The target is photoactive yellow protein from Pseudomonas.

Target sequence: MNLTFEETSIQTLLAAPDQLDALDFGVIGFDEASEVVIYNTFEAKSAALRQARVLGKNLFLEIAPCLNNALVAQRFENEPELDVIISYVLALRMRPIPVRLRLLKNTDNNTRFLLVEWA

Starting nanobody, numbered sequentially like the target: QVQLVESGGGLVQAGGSLRLSCAASGRIDGILRMGWYRQAPGKQRELVAAISINGITKYGDFVKGRFTISRGNAKNTVYLQMNSLSVEDTAVYYCAAYVLLSDPETGSVEGSSTYWGQGTQVTVSS

Structure prediction before any mutation:
């Protein structure tokens, strides 16, 4: 099944989590304590971080502290439901990279998602 | 409605080996991560080993190649092979799993959570 950045959902992403490595956008899944439980190969390549170094770590404190702000991390904390796409500039190795971020959270599941569309 | 059952703990002499097993049962659609934590008296719980749904493994720094986590042939089962044990490895070992819960009507994922076993004691004598 083809999943697109705009059309996928938490339910669809969790239906086959071992198949997310085939996607052409970044997929970061994390629990309510922001511990990373899913980090697909597209994101690992794009961010130049190995999956083994990311899984189990705190997303906003250890992996992507540039996202620990009111635009991303605080929204996951404060809003019970999220499905929004925002434009963002990542600071990757001192290089600004424009991306789109999709923030996914609902009350039905403790797993939250940050999807990353790299240029 | 998920249970994790550990087995394989016990008393072993220093330098010896033990193999722990953990089986998860219940309304499980999938397990994103499964593994082992340990806690000695007066210490904080610490990661020993974990394996992801894609087979990626991670070990605590103290393991230093002595332990190996693997999936078993039985569904939702992991093993921890512990070799070259020392007194410092004495602790209660807990199985933990991040479980995707299945909806009994649709068979789809209806939720997710971390579940813990009751723990199994490992004691290493000198």
């Amino acid at each position: 099944m083809n999943l697109t950045f705009e059309e996928t959902s938490i339910q669809t992403l969790l239906a086959a989590p071992d198949q997310l490595d085939a996607l052409d956008f970044g997929v970061i899944g994390f629990d309510e304590a922001s511990e990373v439980v899913i980090y697909n190969t597209f994101e690992a390549k794009s961010a130049a971080l190995r999956q083994a170094r990311v899984l189990g770590k705190n997303l906003f404190l250890e992996i992507a502290p540039c996202l620990n702000n009111a635009l991303v991390a605080q929204r996951f904390e404060n809003e019970p439901e999220l499905d929004v796409i925002i434009s963002y500039v990542l600071a990757l190795r001192m290089r600004p990279i424009p991306v789109r971020l999709r923030l996914l959270k609902n009350t039905d599941n403790n797993t939250r998602f940050l999807l990353v569309e790299w240029a | 409605q998920v249970q994790l059952v550990e087995s394989g703990g016990g008393l072993v002499q220093a330098g010896g080996s033990l193999r722990l097993s953990c089986a998860a049962s219940g309304r499980i659609d999938g397990i994103l991560r499964m593994g082992w934590y340990r806690q000695a008296p007066g210490k904080q719980r610490e990661l020993v080993a974990a394996i992801s749904i894609n087979g990626i493994t991670k070990y605590g720094d103290f393991v230093k190649g002595r332990f190996t986590i693997s999936r078993g042939n039985a569904k939702n089962t992991v093993y921890l092979q512990m070799n070259s044990l020392s007194v410092e490895d004495t602790a209660v070992y807990y199985c933990a799993a991040y479980v995707l819960l299945s909806d009994p009507e649709t068979g789809s994922v209806e939720g997710s959570s971390t579940y813990w076993g009751q723990g199994t004691q490992v004691t290493v004598s000198s």

All structures and binding outcomes here are computed predictions, and none has been measured.

## Mutant 1

What happens when the binder takes Ile56→Lys in CDR2 and Gly111→Asn in CDR3?

It is predicted to bind far more weakly than the starting design, which remains the incumbent, the best design so far. Ile56 rests against the target's Gln51, Ala52 and Leu55, while Gly111 only grazes the target's Asp108 and Asn109. Lysine plausibly puts a charge where a nonpolar surface is needed, but the mutant has no reliable pose and either change could be responsible.

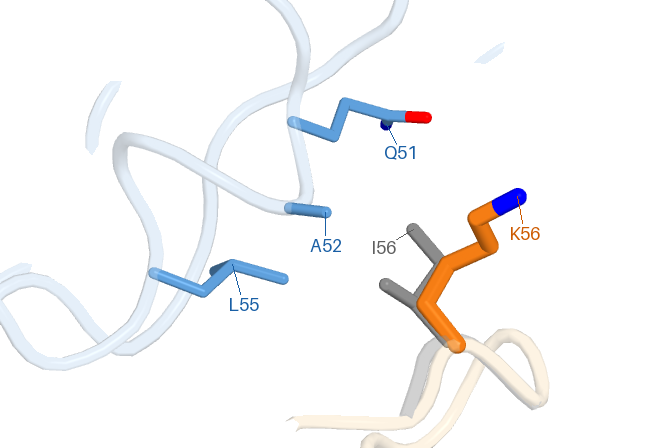
Ile56→Lys is overlaid on the earlier pose, with the old side chain gray, the new one orange, and the target's Gln51, Ala52 and Leu55 blue. The close-ups each come from a single predicted structure, whose polar contacts are dashed; the text counts only contacts that most of the models share.

## Mutant 2

How does Glu110→Tyr in CDR3 fare?

This mutant scores far below the incumbent. Glu110 makes only glancing contact with the target's Asp108 and Asn109, and the tyrosine version cannot be placed with confidence. So little contact does not explain so large a drop.

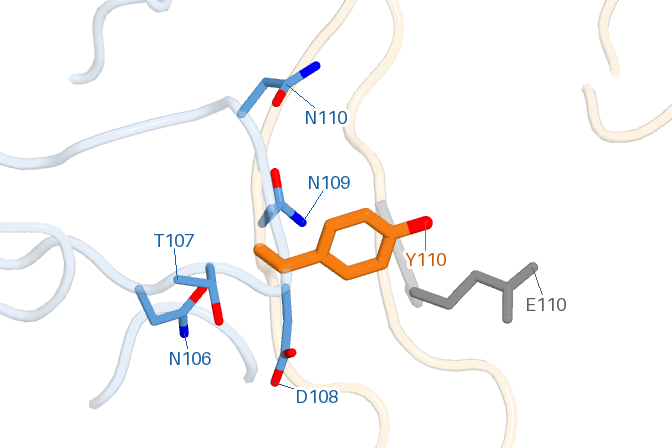
Glu110→Tyr is set on the earlier pose beside the target's Asn106 to Asn110.

## Mutant 3

What do Ile56→Phe and Lys58→Phe do in CDR2?

Together they are expected to hurt badly. In the incumbent, Ile56 packs against the target's Gln51, Ala52 and Leu55, and Lys58 hydrogen-bonds to the backbone of that leucine. A phenylalanine side chain cannot make this bond, and a ring at 56 may be too bulky. With no dependable pose, both explanations remain inferences.

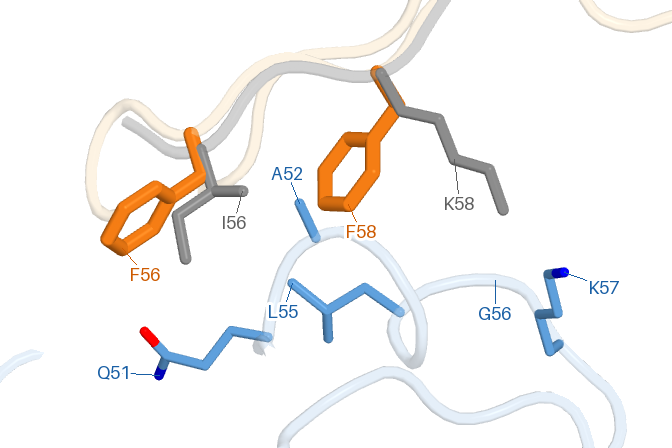
Ile56→Phe and Lys58→Phe are overlaid on the earlier pose near the target's Gln51, Ala52 and Leu55 to Lys57.

## Mutant 4

Where does Arg33→Ser in CDR1, paired with Tyr98→His in CDR3, leave the design?

It is far inferior by the score, and its placement is uncertain. Tyr98 lies against the target's Asp31 and Val37 and hydrogen-bonds to its Thr111, while Arg33 just brushes the target's Leu55 and Gly56. Histidine may be too short to do both of tyrosine's jobs, though removing the arginine could also matter.

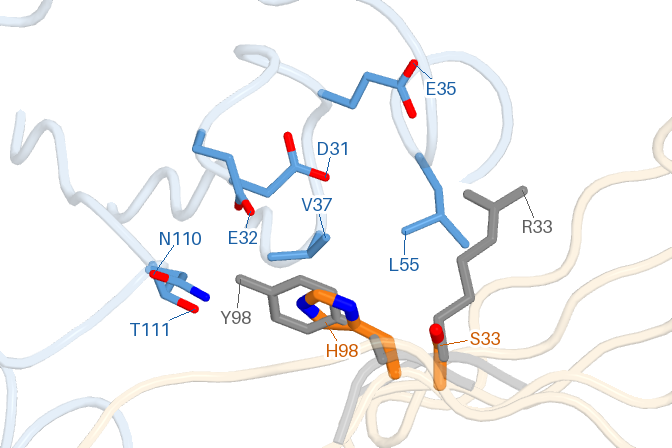
Tyr98→His and Arg33→Ser appear with target residues including Asp31, Glu35, Val37, Leu55 and Thr111.

## Mutant 5

What is the effect of Ser112→Leu in CDR3?

The mutant is predicted to bind much more weakly. Through its side chain and backbone, Ser112 forms a web of hydrogen bonds with the target loop of Asn109, Asn110 and Thr111. Leucine is larger and has no hydroxyl, so it probably disrupts this close polar fit, although no trustworthy pose shows how.

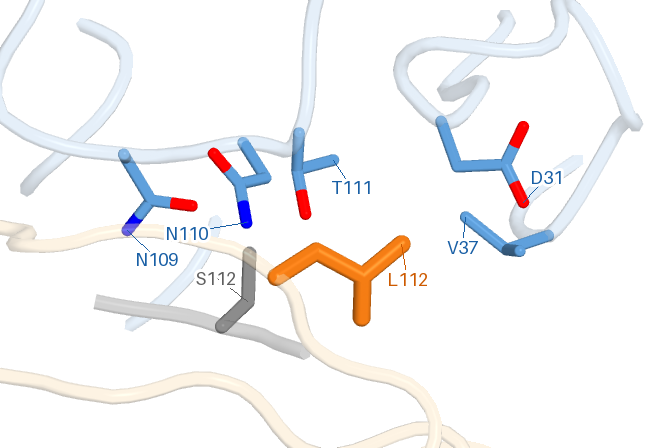
Ser112→Leu is laid onto the earlier pose among the target's Asp31, Val37 and Asn109 to Thr111.

## Mutant 6

Is Thr57→Leu in CDR2 expected to help or hurt?

It is expected to hurt a great deal. Thr57 scarcely reaches the target's Ala52, and the mutant has no well-defined pose, so the contacts leave the result unexplained. Threonine might support the local shape that positions the binder's Ile56 and Lys58.

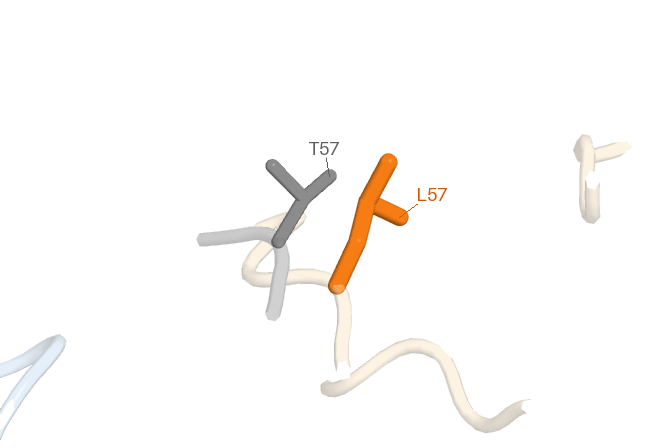
Thr57→Leu is shown with no target residue close enough to draw.

## Mutant 7

How do Val109→Arg and Glu110→Asn in CDR3 compare with the incumbent?

The pair scores below it. Val109 leans on the target's Leu14 and uses its backbone to hydrogen-bond to the target's Gln11, whereas Glu110 is at the fringe of the interface. A long, charged arginine may be a poor partner for leucine, but the pose is uncertain and the two effects cannot be separated.

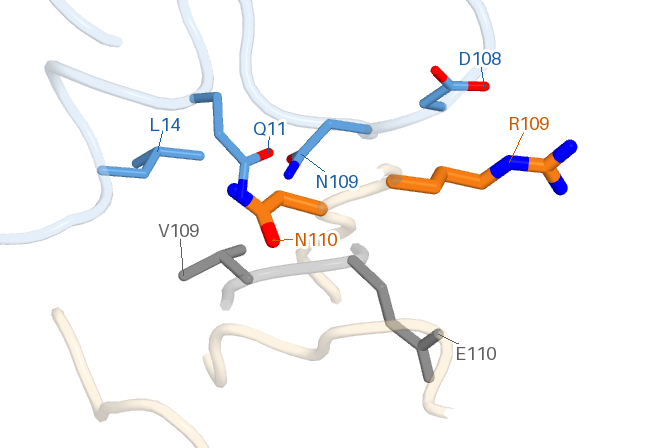
Val109→Arg and Glu110→Asn are placed on the earlier pose with the target's Gln11, Leu14, Asp108 and Asn109.

## Mutant 8

What follows from Ser113→Trp in CDR3?

By the score, the mutant is far inferior. Ser113 only skims the target's Asn110, too slight a contact to account for the loss. No convincing pose emerges, but the large indole ring could crowd the hydrogen bonds of the binder's neighbouring Ser112.

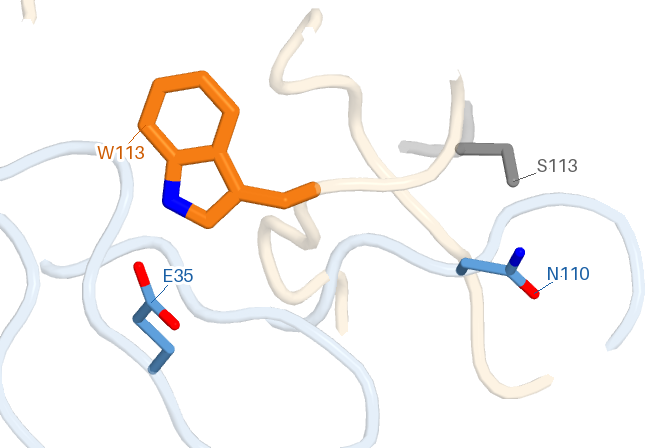
Ser113→Trp is superimposed on the earlier pose near the target's Glu35 and Asn110.

## Mutant 9

How does the design respond to Ser112→Tyr?

It scores far below the incumbent and cannot be positioned reliably. At stake again are serine's hydrogen bonds to the target's Asn109, Asn110 and Thr111. Tyrosine has a hydroxyl but holds it at the far end of a ring, which suggests that size and reach matter here as well as polarity.

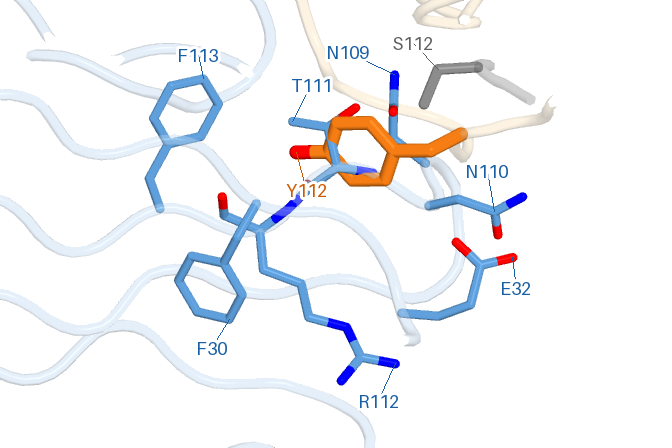
Ser112→Tyr is overlaid on the earlier pose with the target's Phe30, Glu32 and Asn109 to Phe113.

## Mutant 10

What does Ile53→Phe do in CDR2?

The mutant is predicted to bind more tightly and becomes the incumbent. Phe53 sits against the target's Pro17 and Asp18, as isoleucine does, and its flat face may suit the proline ring better. Elsewhere, the binder's Arg33 gains salt bridges to the target's Asp31 and Glu35, while the binder's Lys58 loses its hydrogen bond to the backbone of the target's Leu55. Part of the benefit may therefore arise away from the changed residue.

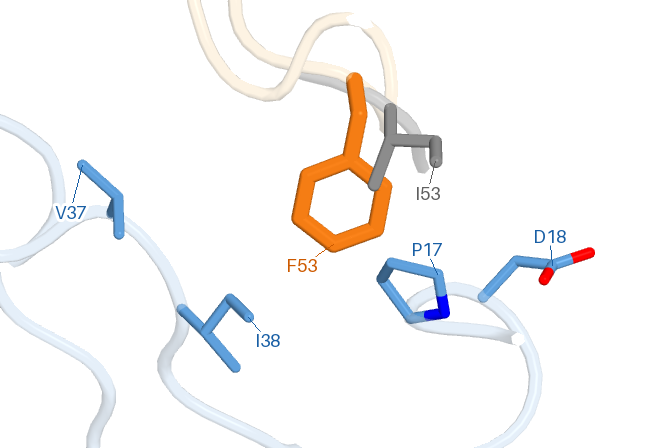
Ile53→Phe is shown with the target's Pro17, Asp18, Val37 and Ile38.

## Mutant 11

With Phe53 in place, what comes of Ile56→Phe in CDR2 and Leu100→Tyr in CDR3?

The combination is expected to hurt severely, and its pose is unresolved. Ile56 fits against the target's Gln51, Ala52 and Leu55, and Leu100 against the target's Leu14. Either site may lack room for a rigid ring. Both mutants carrying Phe56 fare badly, which casts suspicion on it, but neither tests it alone.

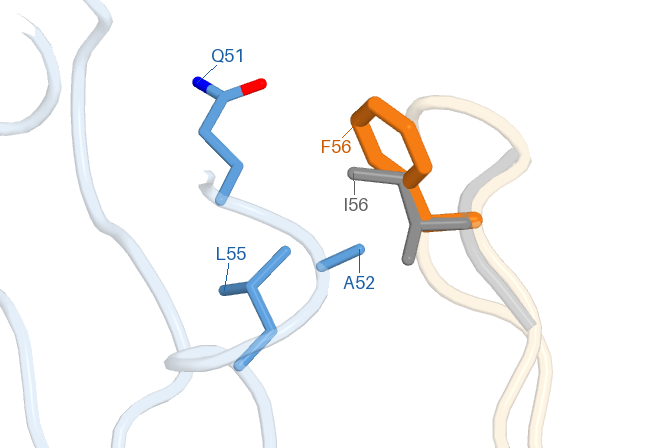
Ile56→Phe is set on the earlier pose beside the target's Gln51, Ala52 and Leu55.

## Mutant 12

Where does Ser112→Thr rank?

It scores far below the incumbent, with no dependable pose. Threonine keeps a hydroxyl at the same reach as the serine that bonds to the target's Asn109 to Thr111 loop, adding only a methyl group. Taken with leucine and tyrosine, this suggests that the position has little tolerance for anything larger than serine.

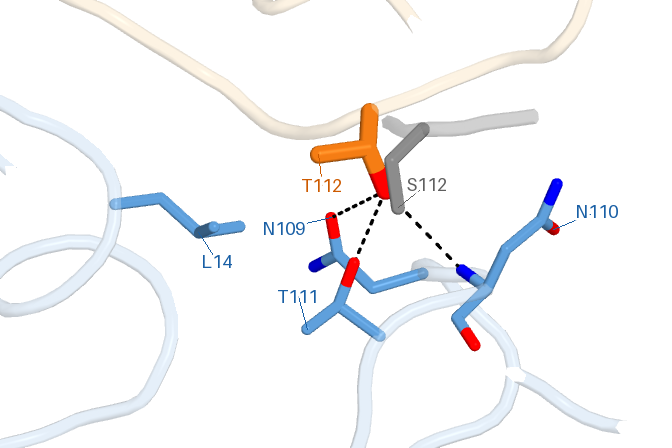
Ser112→Thr appears with the target's Leu14, Asn109, Asn110 and Thr111.

## Mutant 13

What happens with Asp29→Phe in CDR1 and Ser113→Asp in CDR3?

The mutant is superior by the score, and both changes join Phe53 in the incumbent. Asp29 has no lasting contact with the target, whereas Phe29 packs against the target's Ala15. Asp113, like serine, only brushes the target's Asn110, and the binder's Arg33 loses its salt bridge to the target's Asp31. The new nonpolar contact is a plausible source of the gain, but neither change is tested separately.

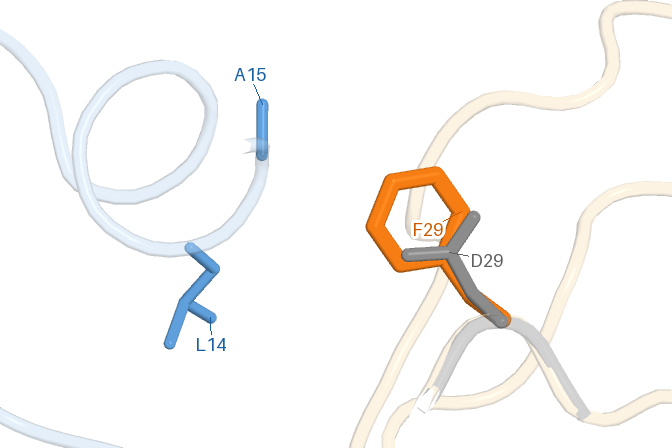
Asp29→Phe is shown beside the target's Leu14 and Ala15.

## Mutant 14

How does Ser52→Phe in CDR2 fare?

It is expected to help, and is carried forward in the new incumbent. Serine hardly reaches the target's Leu55, but phenylalanine lies across the target's Val37, Leu55 and Gly56, probably burying nonpolar surface that serine leaves open.

Other binder residues gain contacts too. Arg33 recovers its salt bridge to the target's Asp31, Phe53 now meets the target's Ile38, and Lys58 hydrogen-bonds to the backbone of the target's Ala52.

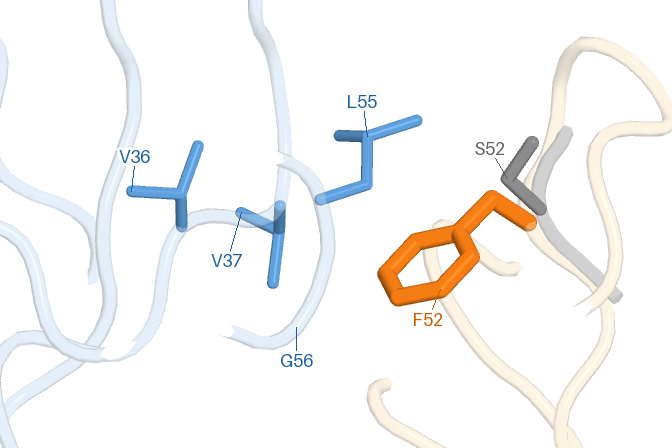
Ser52→Phe is drawn with the target's Val36, Val37, Leu55 and Gly56.

## Mutant 15

What is the effect of Gly111→Asp in CDR3?

The mutant scores about level with the incumbent, and the change is not kept. Where glycine grazes the target's Asp108 and Asn109, aspartate hydrogen-bonds to the backbone of the target's Asn110. The binder's Ser112 loses its own bond to that backbone, so one interaction appears to replace another.

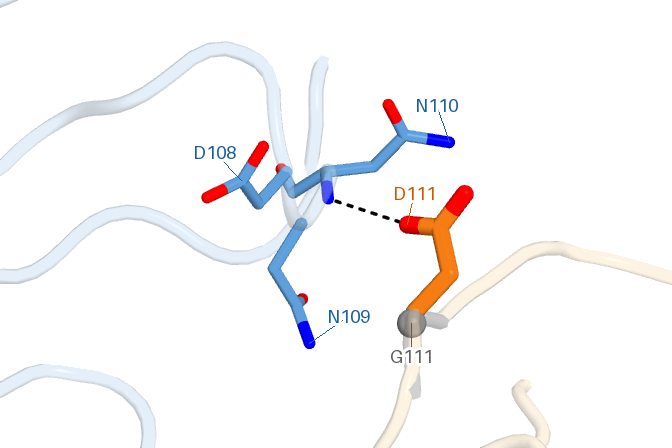
Gly111→Asp appears next to the target's Asp108, Asn109 and Asn110.

## Mutant 16

How do Phe52→Asn and Gly111→Gln affect the design?

It is predicted to bind far more weakly, and no reliable pose is found. Small, polar asparagine is unlikely to replace the ring's packing against the target's Val37, Leu55 and Gly56. Glutamine adds bulk near the target's Asp108 and Asn109 and may contribute, although the result with aspartate suggests that position 111 need not be glycine.

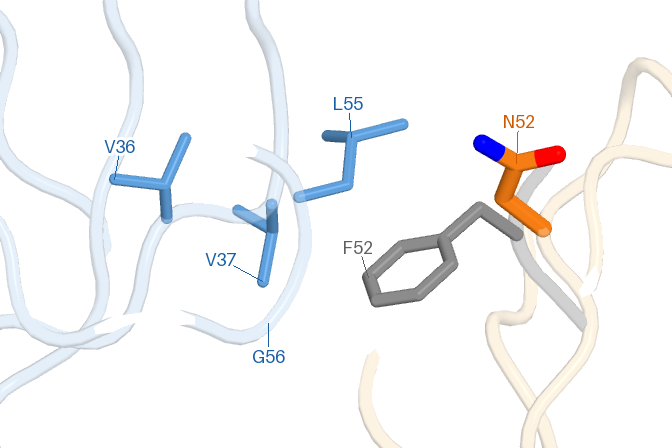
Phe52→Asn is laid onto the earlier pose with the target's Val36, Val37, Leu55 and Gly56.

## Mutant 17

What does Leu100→Asn do in CDR3?

Predicted binding is about the same, so the incumbent stays. Leucine packs against the target's Leu14, while asparagine hydrogen-bonds to that residue's backbone. The binder's Val109 gains contact with the target's Ala15. The binder's Ser112 adds a bond from its backbone to the target's Asn109 but loses those to the backbones of the target's Asn110 and Thr111. Gains and losses seem to cancel.

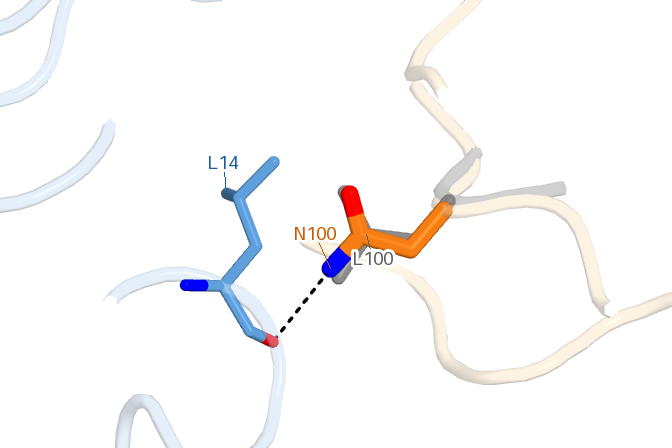
Leu100→Asn is shown with the target's Leu14.

## Mutant 18

Where do Phe52→Ser and Val109→Ile leave the design?

The mutant is inferior by the score, and neither change is kept. Ile109 preserves valine's backbone hydrogen bond to the target's Gln11 and its packing against the target's Leu14. Ser52, however, gives up the ring's contacts with the target's Val37 and Gly56 and only skims its Leu55. The binder's Phe53 also loses the target's Ile38, and the binder's Lys58 its bond to the target's Ala52. This largely reverses the contacts gained with Ser52→Phe, pointing to the missing ring, though a cost from isoleucine cannot be excluded.

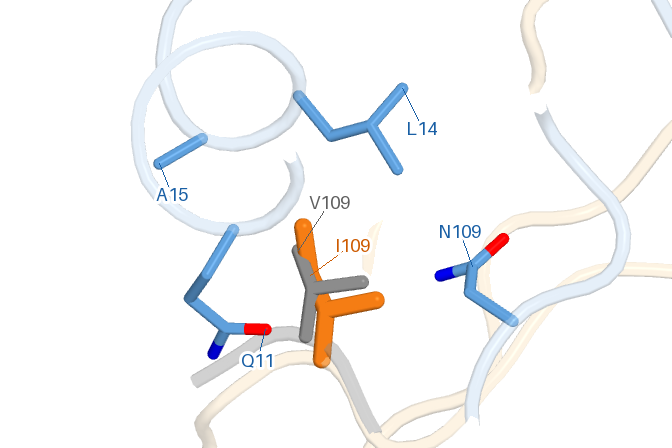
Val109→Ile is drawn with the target's Gln11, Leu14, Ala15 and Asn109.

## The final design and what the target wants

The best design overall is mutant 14, which carries Asp29→Phe, Ser52→Phe, Ile53→Phe and Ser113→Asp. It scores far above the start, and its interface is predicted with confidence.

Final sequence: QVQLVESGGGLVQAGGSLRLSCAASGRIFGILRMGWYRQAPGKQRELVAAIFFNGITKYGDFVKGRFTISRGNAKNTVYLQMNSLSVEDTAVYYCAAYVLLSDPETGSVEGSDTYWGQGTQVTVSS

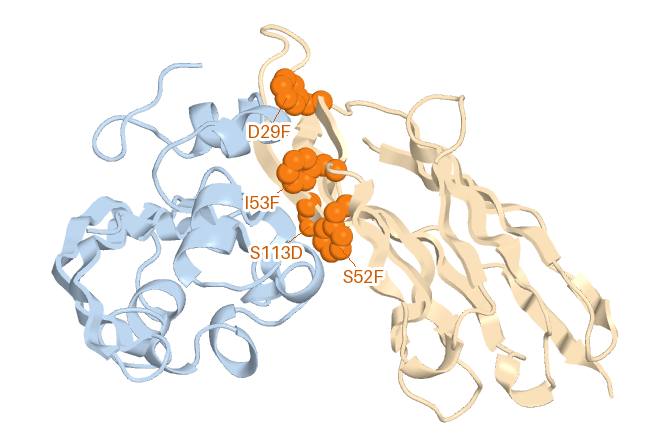
The whole final complex has the target in pale blue and the binder in pale orange, with side chains that differ from the start as orange spheres.

The predictions favor a binder that covers the target's nonpolar patches with CDR1 and CDR2. Aromatic rings suit position 52, over the target's Val37, Leu55 and Gly56, and position 53, over its Pro17, Asp18 and Ile38. Aliphatic Leu32 and Ile56 extend the packing, the first against the target's Pro17, Val37 and Ile38 and the second against its Gln51, Ala52 and Leu55. Phe29 reaches the target's Ala15, though it is tested only together with Asp113.

They also favor keeping the polar anchors: a small serine at 112 for the target's Asn109 to Thr111 loop, a tyrosine at 98 that packs on its Asp31 and Val37 and bonds to its Thr111, and a positive arginine at 33 facing its Asp31 and Glu35. The binder's Val109 and Leu100 cover the target's Leu14, and there is some latitude nearby, since asparagine at 100 or aspartate at 111 makes little difference.

The predictions argue against enlarging the binder's Ser112, even to threonine, and against shrinking Phe52 to a polar residue. Lysine or phenylalanine at 56 is suspect, on the evidence of paired changes. Lightly contacting positions also call for care, because Thr57→Leu, Glu110→Tyr and Ser113→Trp are each expected to hurt badly.